# Redesigning a Nanobody Interface, Swap by Swap

The target is the DUF551 domain-containing protein from Janthinobacterium, and the binder is a nanobody.

Target sequence: MSKLIEWAPVVRDTNGSYVHPDLPAIDDGDVENVKKWLQSHGLLMQMVWMKSDAPAMFDSHGDGDPCAIAAWQPAPPAGDDWFLLALHESEDGPVAWFARRAPVAQ

Starting nanobody sequence: DVQLVESGGGSVQAGGSLRLSCAASGKTSYIHVMGWFRQAPGKEREGVAAGHRTLGTTYYADSVKGRFTVSLDNAENTVYLQMNSLKPEDTALYYCAASRNILLVSIREEKYDYWGQGTQVTVSS

Predicted structure:
Amino acid sequence: MSKLIEWAPVVRDTNGSYVHPDLPAIDDGDVENVKKWLQSHGLLMQMVWMKSDAPAMFDSHGDGDPCAIAAWQPAPPAGDDWFLLALHESEDGPVAWFARRAPVAQ
Amino acid sequence: DVQLVESGGGSVQAGGSLRLSCAASGKTSYIHVMGWFRQAPGKEREGVAAGHRTLGTTYYADSVKGRFTVSLDNAENTVYLQMNSLKPEDTALYYCAASRNILLVSIREEKYDYWGQGTQVTVSS
């Protein structure tokens, strides 16, 4: 039985990272496959980057500083019903992944 | 960048135990999964065990399930491999590896970005 991915409580680890508990069960290591899977289940995904969301924090954080992720509270994208899928450091900077249900075509 | 340093290898008789350690240094906030691989003489390197630093979930090769335990100390950026009930076929050079991919749920070598130099484990009959 496929598990519907929906909002879950956000519990960040000691480095400030978060992964939605159902997300790793979808795919082994490919973001585009995760996007396709989410779309097949009526979900949209958007990324929010610290550089855009909190540029002052990004500038002061420095590359690879573990404290910056823990302090960051990313704003959801515009619209309703976004929930966090993941939040982590990446080689392009800190990033958060948000999902929401796709609008019904009626 | 990230550096991985293994320790704890050595020689032991069959049925014995060893504990391997791997400490990560550098830009460790990029690392989301840490794991262990091994290469016996004349064989291809194979995945042994891995742990997800954020979820705490673990993955094992069938050949080591029930005998080996992977564990993580995220505060020290260290992964351990507790090896019990060792057999001569466990003799290999054991490598620590790490992945930047927060979605990784396997011990497939091509998914890992950083590698240690290896530590020798020898199990005599």

Every structure and every binding outcome below was computed, not measured in a laboratory. Residues are numbered sequentially along each chain.

## Round 1: L103→I

This swap exchanged one aliphatic residue for another in the binder's CDR3 loop. L103→I was flagged as probably looser than the parent sequence, by prediction, so the parent was kept.

In the parent, binder L103 packed against target L23, V34 and W97, a largely greasy surface. The model could not place the isoleucine version reliably, so its new contacts are unknown. Isoleucine is as large and as nonpolar as leucine but branches differently, which suggests that side-chain shape matters here.

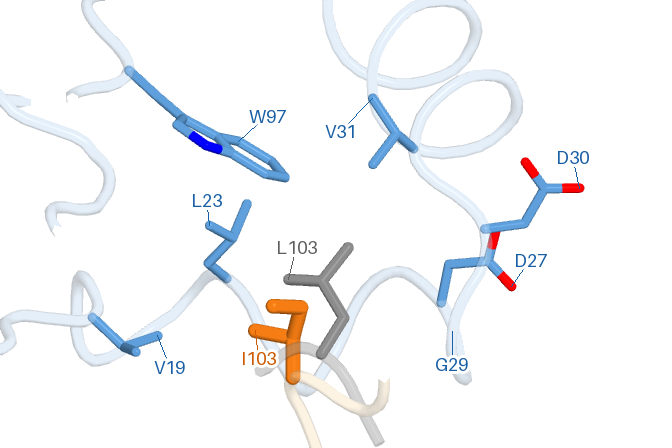
Close-up of L103→I laid onto the parent's pose, with the old side chain in gray, the new one in orange and target residues, including L23 and W97, in blue. Each close-up shows one of several predicted models, with close polar atoms joined by dashes; only those that persist from model to model count as bonds in the text.

## Round 2: L103→V

The same CDR3 position was tried with valine. For this binder, L103→V was predicted to hinder binding, and the parent sequence again stayed in place.

The leucine being replaced was the one resting on target L23, V34 and W97. Once more no trustworthy placement emerged for the variant. Valine is nonpolar but smaller than leucine, so it probably fills less of the space beside those residues.

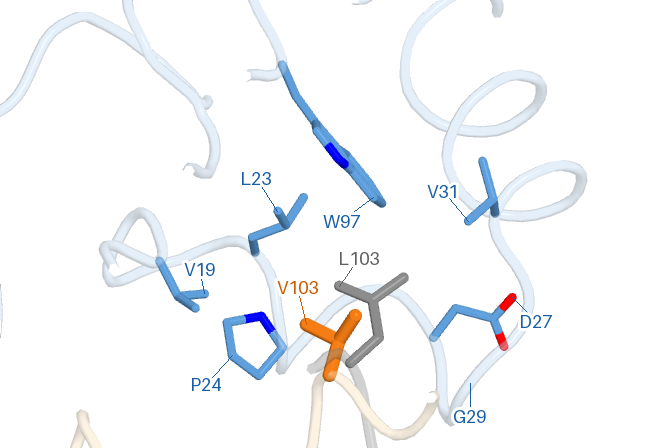
Close-up of L103→V laid onto the parent's pose, with target residues V19, L23, P24 and W97 among those drawn.

## Round 3: T54→I + V105→I + K111→R

One swap fell in CDR2 (T54) and two in CDR3. The binder with all three was a weaker predicted hit than the parent sequence, and none was carried forward.

In the parent, binder T54 hydrogen-bonded to target D13 and also touched S17, Y18 and V19. Binder V105 packed on target P24, while K111 only grazed D28. The variant's pose was too uncertain to show what replaced these contacts. With three changes made together, the loss cannot be assigned to any one of them.

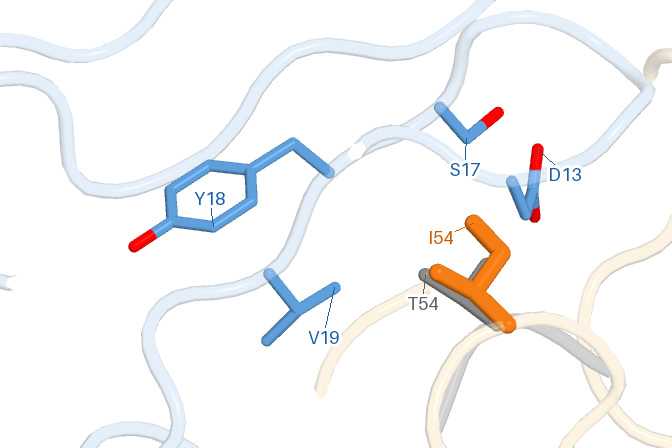
Close-up of T54→I laid onto the parent's pose, with target residues D13, S17, Y18 and V19 drawn.

## Round 4: H32→K + S106→T + D113→H

This round changed H32 in CDR1 and two CDR3 residues. With the three swaps, the overall complex seemed more loosely bound in the model, and the parent sequence was retained.

Binder H32 had packed on target H88, and its side chain had hydrogen-bonded to the backbone of target E89. S106 and D113 had no lasting contact with the target. The variant's own interface could not be modelled with confidence. Lysine has no aromatic ring to set against H88, which may have contributed, but the other two swaps were not tested separately.

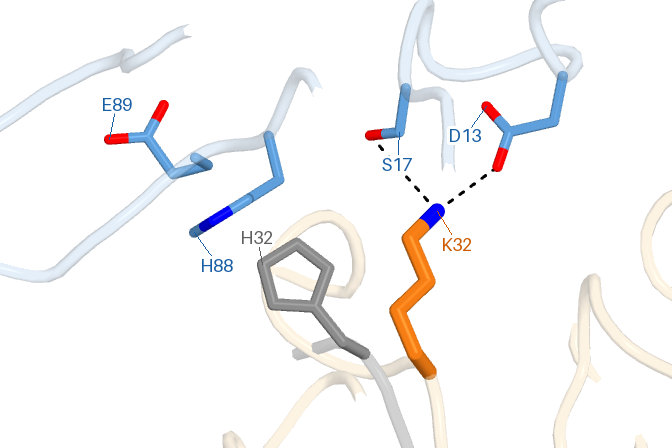
Close-up of H32→K, with target residues D13, S17, H88 and E89 drawn.

## Round 5: N101→T

A single CDR3 swap replaced asparagine with threonine. For N101→T, predicted target affinity was lower than for the parent sequence, so asparagine stayed.

Binder N101 packed on target G29, and its side chain hydrogen-bonded to that glycine's backbone. How threonine would sit was left unresolved. Threonine is shorter and lacks asparagine's amide group, so it may not have been able to replace that bond.

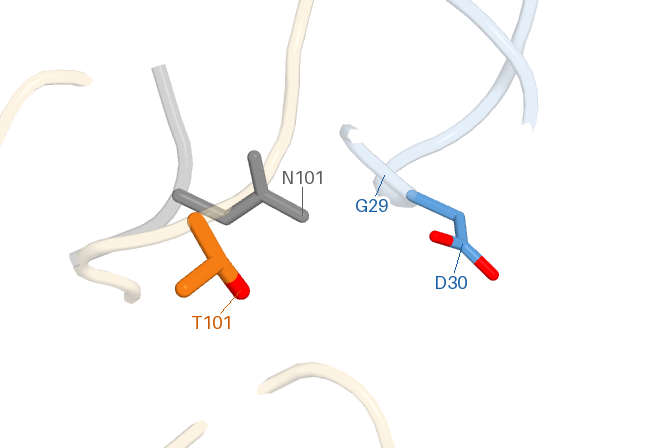
Close-up of N101→T laid onto the parent's pose, with target residues G29 and D30 drawn.

## Round 6: K27→R + R53→Q + L104→T

These swaps touched all three CDRs, one in each. According to the structural model, the combination decreased binding to the target, and the parent sequence was unchanged.

None of the original residues was a major contact. Binder K27 had no stable contact, R53 brushed target D13 and N15, and L104 came only marginally near D28. The variant gave no dependable pose, and the parent's contacts do not single out a culprit.

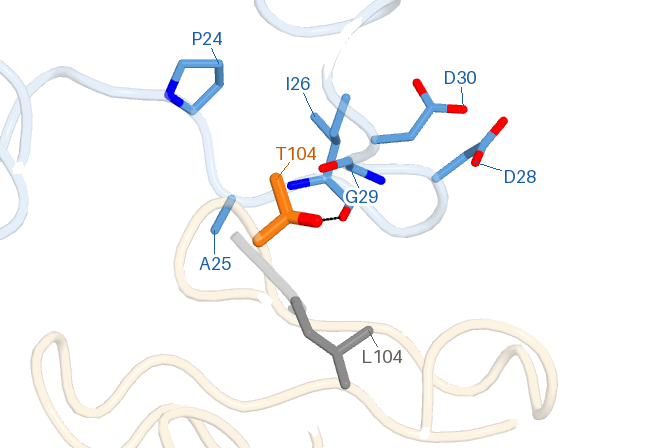
Close-up of L104→T, with target residues P24, A25, I26, D28, G29 and D30 drawn.

## Round 7: Y30→I + L55→R + N101→S

One residue changed in each CDR. This trio was flagged as probably tighter than the parent sequence, by prediction, and all three swaps were carried forward.

Binder Y30 had packed on target E89 and E91; I30 packed on E89 and S90. Binder L55 had packed on V19 and P24; R55 kept V19 and added side-chain hydrogen bonds to the backbone of L23 and P24. At position 101, asparagine's bond to the G29 backbone gave way to a serine bond with D28.

The whole pose also shifted. Binder I102, itself unchanged, gained packing on target D28 and W97 and a hydrogen bond from its own backbone to D28. The added polar contacts may account for the gain, though the credit belongs to the set and not to any one swap.

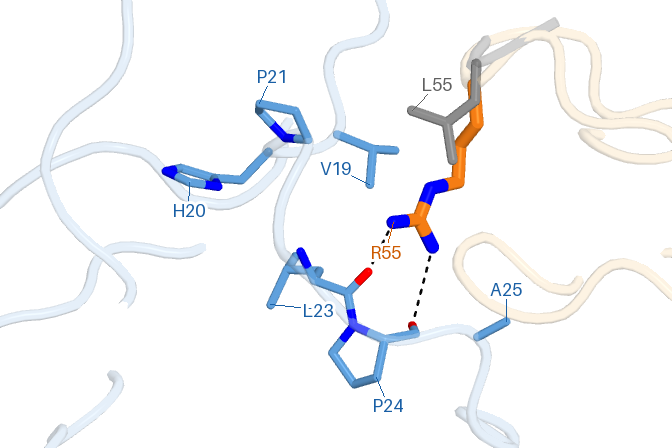
Close-up of L55→R, with target residues V19, H20, P21, L23, P24 and A25 drawn.

## Round 8: L103→K

This swap put a charged residue at the CDR3 position tried in the first two rounds. For this binder, L103→K was predicted to hinder binding severely, and leucine was kept.

In the new parent, L103 packed on target L23, D28, V34 and W97, and its backbone hydrogen-bonded to D28. Lysine's placement could not be determined with confidence. Its positive charge is probably a poor match for a surface that includes L23, V34 and W97, even with the acidic D28 nearby.

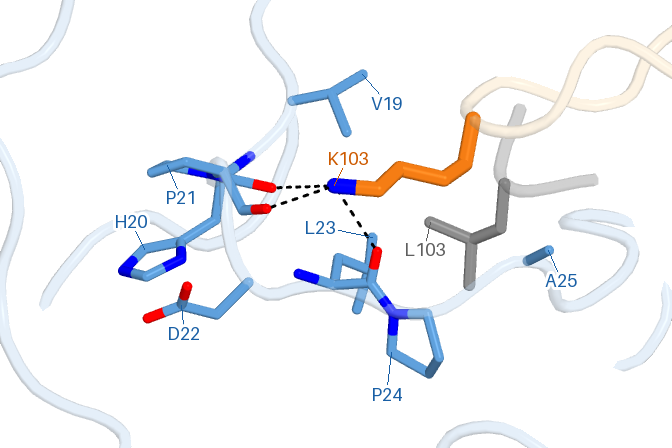
Close-up of L103→K, with target residues V19, H20, P21, D22, L23, P24 and A25 drawn.

## Round 9: H32→Y + V33→L + S101→N

Two neighbouring CDR1 residues changed, and position 101 went back to asparagine. The binder with these swaps was a comparable predicted hit to the parent sequence, so they were not carried forward.

Y32 kept the packing on target H88 and the bond to the E89 backbone, and added a hydrogen bond to S17. N101 returned to the G29 backbone, giving up serine's bond to D28. Residue 33 made no steady contact in either form.

The pose shifted again. Binder L103 gained target G29 and V31, and V105 gained A25, but S29 lost E89 and I102 lost its contacts with D28. These gains and losses may roughly have cancelled out.

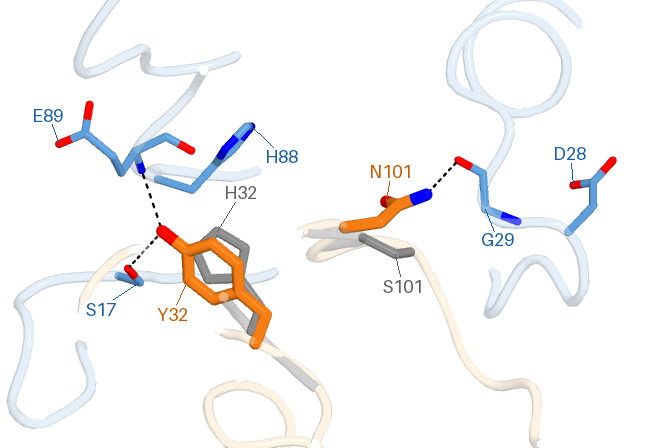
Close-up of H32→Y and S101→N, with target residues S17, D28, G29, H88 and E89 drawn.

## Round 10: T54→V

Threonine in CDR2 was replaced by valine, alone. With T54→V, the overall complex seemed more tightly bound in the model, and V54 joined the parent sequence.

Binder T54 had hydrogen-bonded to target D13 and packed on D13, S17, Y18 and V19. V54 gave up D13 entirely but kept the other three. Valine is close to threonine in size but nonpolar, which may suit the contacts with Y18 and V19 better. Elsewhere, L104 gained target A25 and I102 lost its packing on D28.

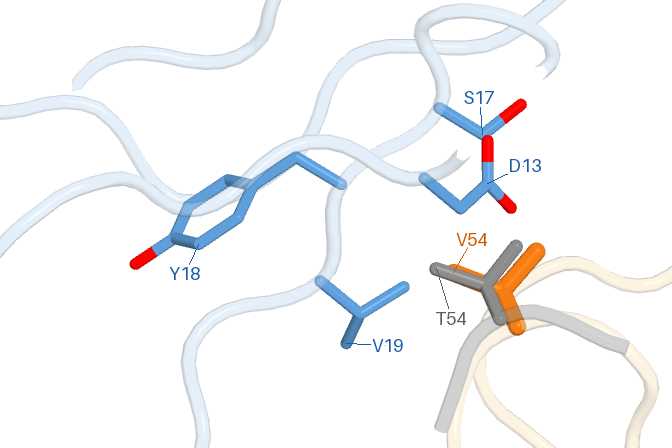
Close-up of T54→V, with target residues D13, S17, Y18 and V19 drawn.

## Round 11: R55→S

The CDR2 arginine was cut back to serine. For R55→S, predicted target affinity was lower than for the parent sequence, so arginine remained.

R55 had packed on target V19 and hydrogen-bonded to the backbone of L23 and P24. S55 held no steady contact with the target, probably because it is much shorter. The backbone bonds from binder I102 and L103 to target D28 also disappeared, while new packing by H32 on H88 and by R108 on D27 did not make up the difference.

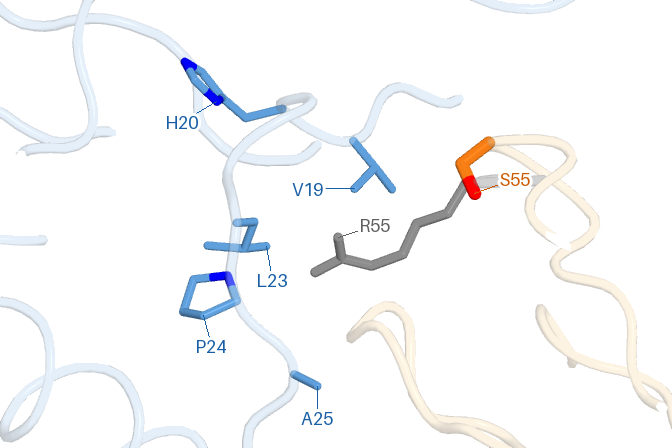
Close-up of R55→S, with target residues V19, H20, L23, P24 and A25 drawn.

## Round 12: V33→L + S106→T + Y112→F

This round combined one CDR1 swap with two in CDR3. According to the structural model, the set increased binding to the target, and all three swaps were carried forward.

The contacts do not explain why. None of these positions held the target steadily before or after, and the only listed change was the loss of packing between binder L104 and target A25. Any benefit may be indirect, and it cannot be divided among the three.

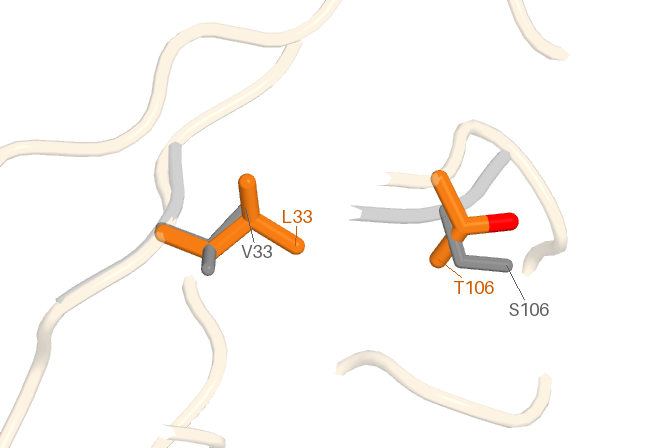
Close-up of V33→L and S106→T, with no target residue close enough to be drawn.

## Round 13: L104→F + V105→P + Y114→S

All three swaps lay in CDR3. They were flagged as probably looser than the parent sequence, by prediction, and were dropped.

F104 kept leucine's packing on target I26 and D27 and added A25. P105 packed on A25, which V105 had only skimmed. S114 lost a marginal contact that Y114 had made with E91. Since the contacts mostly held or grew, they do not account for the weaker result.

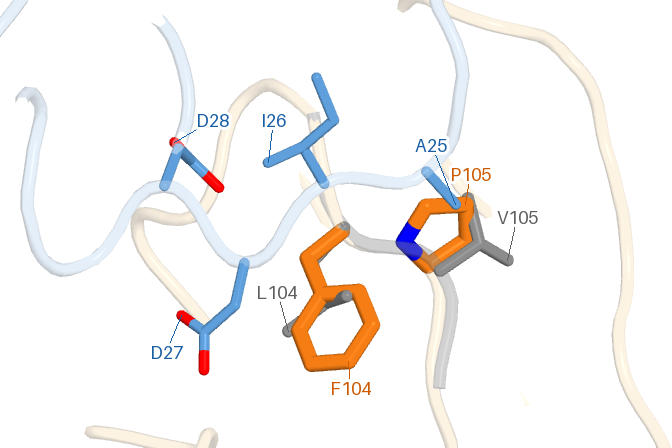
Close-up of L104→F and V105→P, with target residues A25, I26, D27 and D28 drawn.

## Round 14: I30→L + R55→N + S101→G

The three positions changed in round 7 were altered again. For this binder, the combination was predicted to hinder binding severely, and the parent sequence stood.

L30 packed on target S90, as I30 had, and also on E89. N55 lost R55's packing on V19 and its bonds to the backbone of L23 and P24. G101, with no side chain to offer, merely skirted D28, where S101 had hydrogen-bonded. The lost polar contacts at 55 and 101 probably mattered, but their shares cannot be separated.

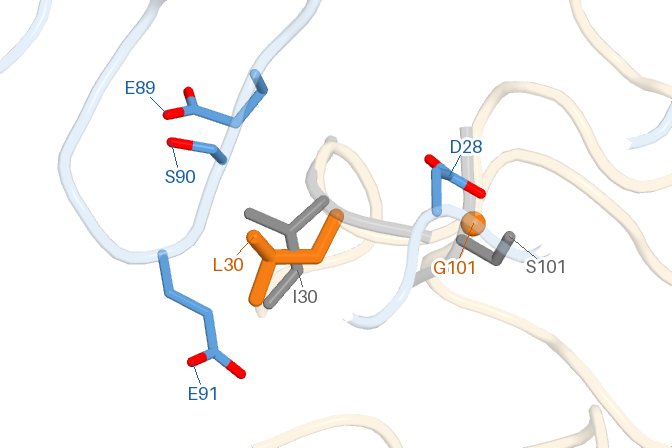
Close-up of I30→L and S101→G, with target residues D28, E89, S90 and E91 drawn.

## Round 15: H32→T

The CDR1 histidine was replaced by threonine, alone. The binder with H32→T was a far weaker predicted hit than the parent sequence, and histidine was kept.

In this parent, H32's side chain hydrogen-bonded to the backbone of target E89. The threonine variant yielded no reliable arrangement to compare. Threonine is smaller and has no aromatic ring, so it is probably a poor stand-in.

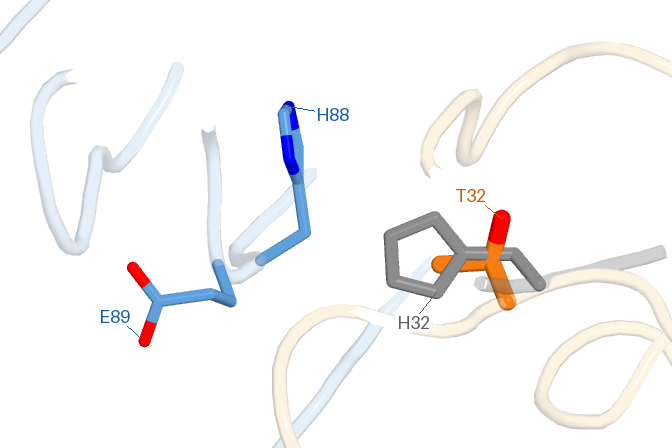
Close-up of H32→T, with target residues H88 and E89 drawn.

## Round 16: R55→Y + L104→R + K111→H

One CDR2 swap was joined by two in CDR3. With all three, the overall complex seemed far more loosely bound in the model, and none was kept.

R55 had its packing on target V19 and its bonds to the L23 and P24 backbone. L104 packed on I26 and D27, and K111 formed a salt bridge with D27. What the replacements did could not be read from the model. Tyrosine lacks arginine's charge, and histidine is usually less positively charged than lysine, but the three effects remain entangled.

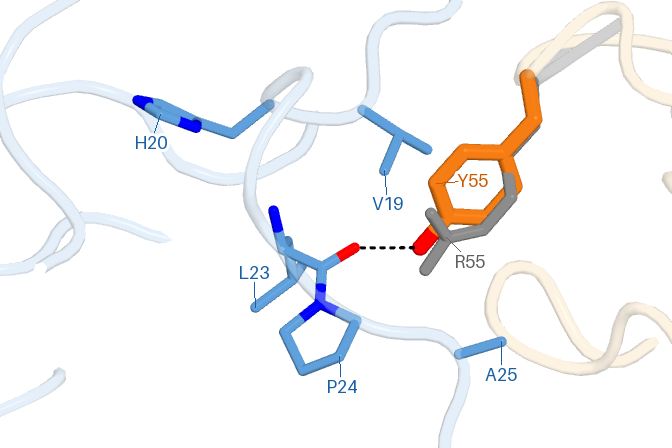
Close-up of R55→Y, with target residues V19, H20, L23, P24 and A25 drawn.

## The Final Design

The best design overall was the parent sequence as it stood after round 12. It carried Y30→I, V33→L, T54→V, L55→R, N101→S, S106→T and Y112→F, and was predicted to bind far better than the start. Its modelled interface deserves only moderate confidence.

Final nanobody sequence: DVQLVESGGGSVQAGGSLRLSCAASGKTSIIHLMGWFRQAPGKEREGVAAGHRVRGTTYYADSVKGRFTVSLDNAENTVYLQMNSLKPEDTALYYCAASRSILLVTIREEKFDYWGQGTQVTVSS

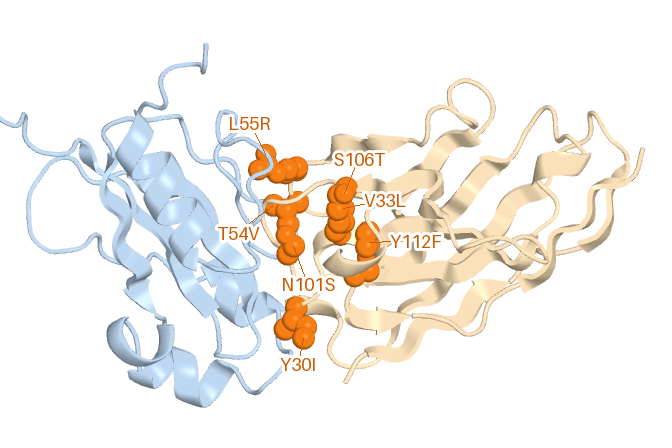
The whole final complex, with the target in pale blue, the binder in pale orange and the side chains that differ from the start as orange spheres.

## What This Target Wants from a Binder

The clearest lesson concerns binder position 103. The predictions favor leucine against target L23, V34 and W97: isoleucine and valine both scored worse alone, and lysine much worse. Similar greasiness was not enough, and a charge was costlier still.

At position 55, they favor a long, positively charged side chain that can reach the backbone of target L23 and P24. Arginine arrived in a successful group, and cutting it to serine alone was unfavorable. Asparagine and tyrosine also appeared in much weaker designs, though with other swaps.

At position 32, they favor an aromatic residue able to bond to the E89 backbone. Histidine served well, and tyrosine was tolerated in a neutral group. Threonine alone was strongly unfavorable, and lysine appeared in a losing group.

At position 54, a small nonpolar valine beside target S17, Y18 and V19 was favored over threonine, even without the bond to D13. Isoleucine failed only in a group and an earlier background, so it remains unsettled.

Position 101 seems to want a small polar side chain. Serine reaches target D28 and asparagine the G29 backbone, while threonine was unfavorable in the starting design. Isoleucine at position 30 is compatible with the best design, but its own contribution was never isolated.

The target's acidic residues also offer partners for positive charge: in the final model, binder R100 pairs with E91 and K111 with D27. R100 was never varied, and K111 only within losing groups, so keeping both is a cautious choice, not a proven need. Finally, the gain from positions 33, 106 and 112 is a reminder that residues without steady target contacts may still matter, for reasons the contacts do not reveal.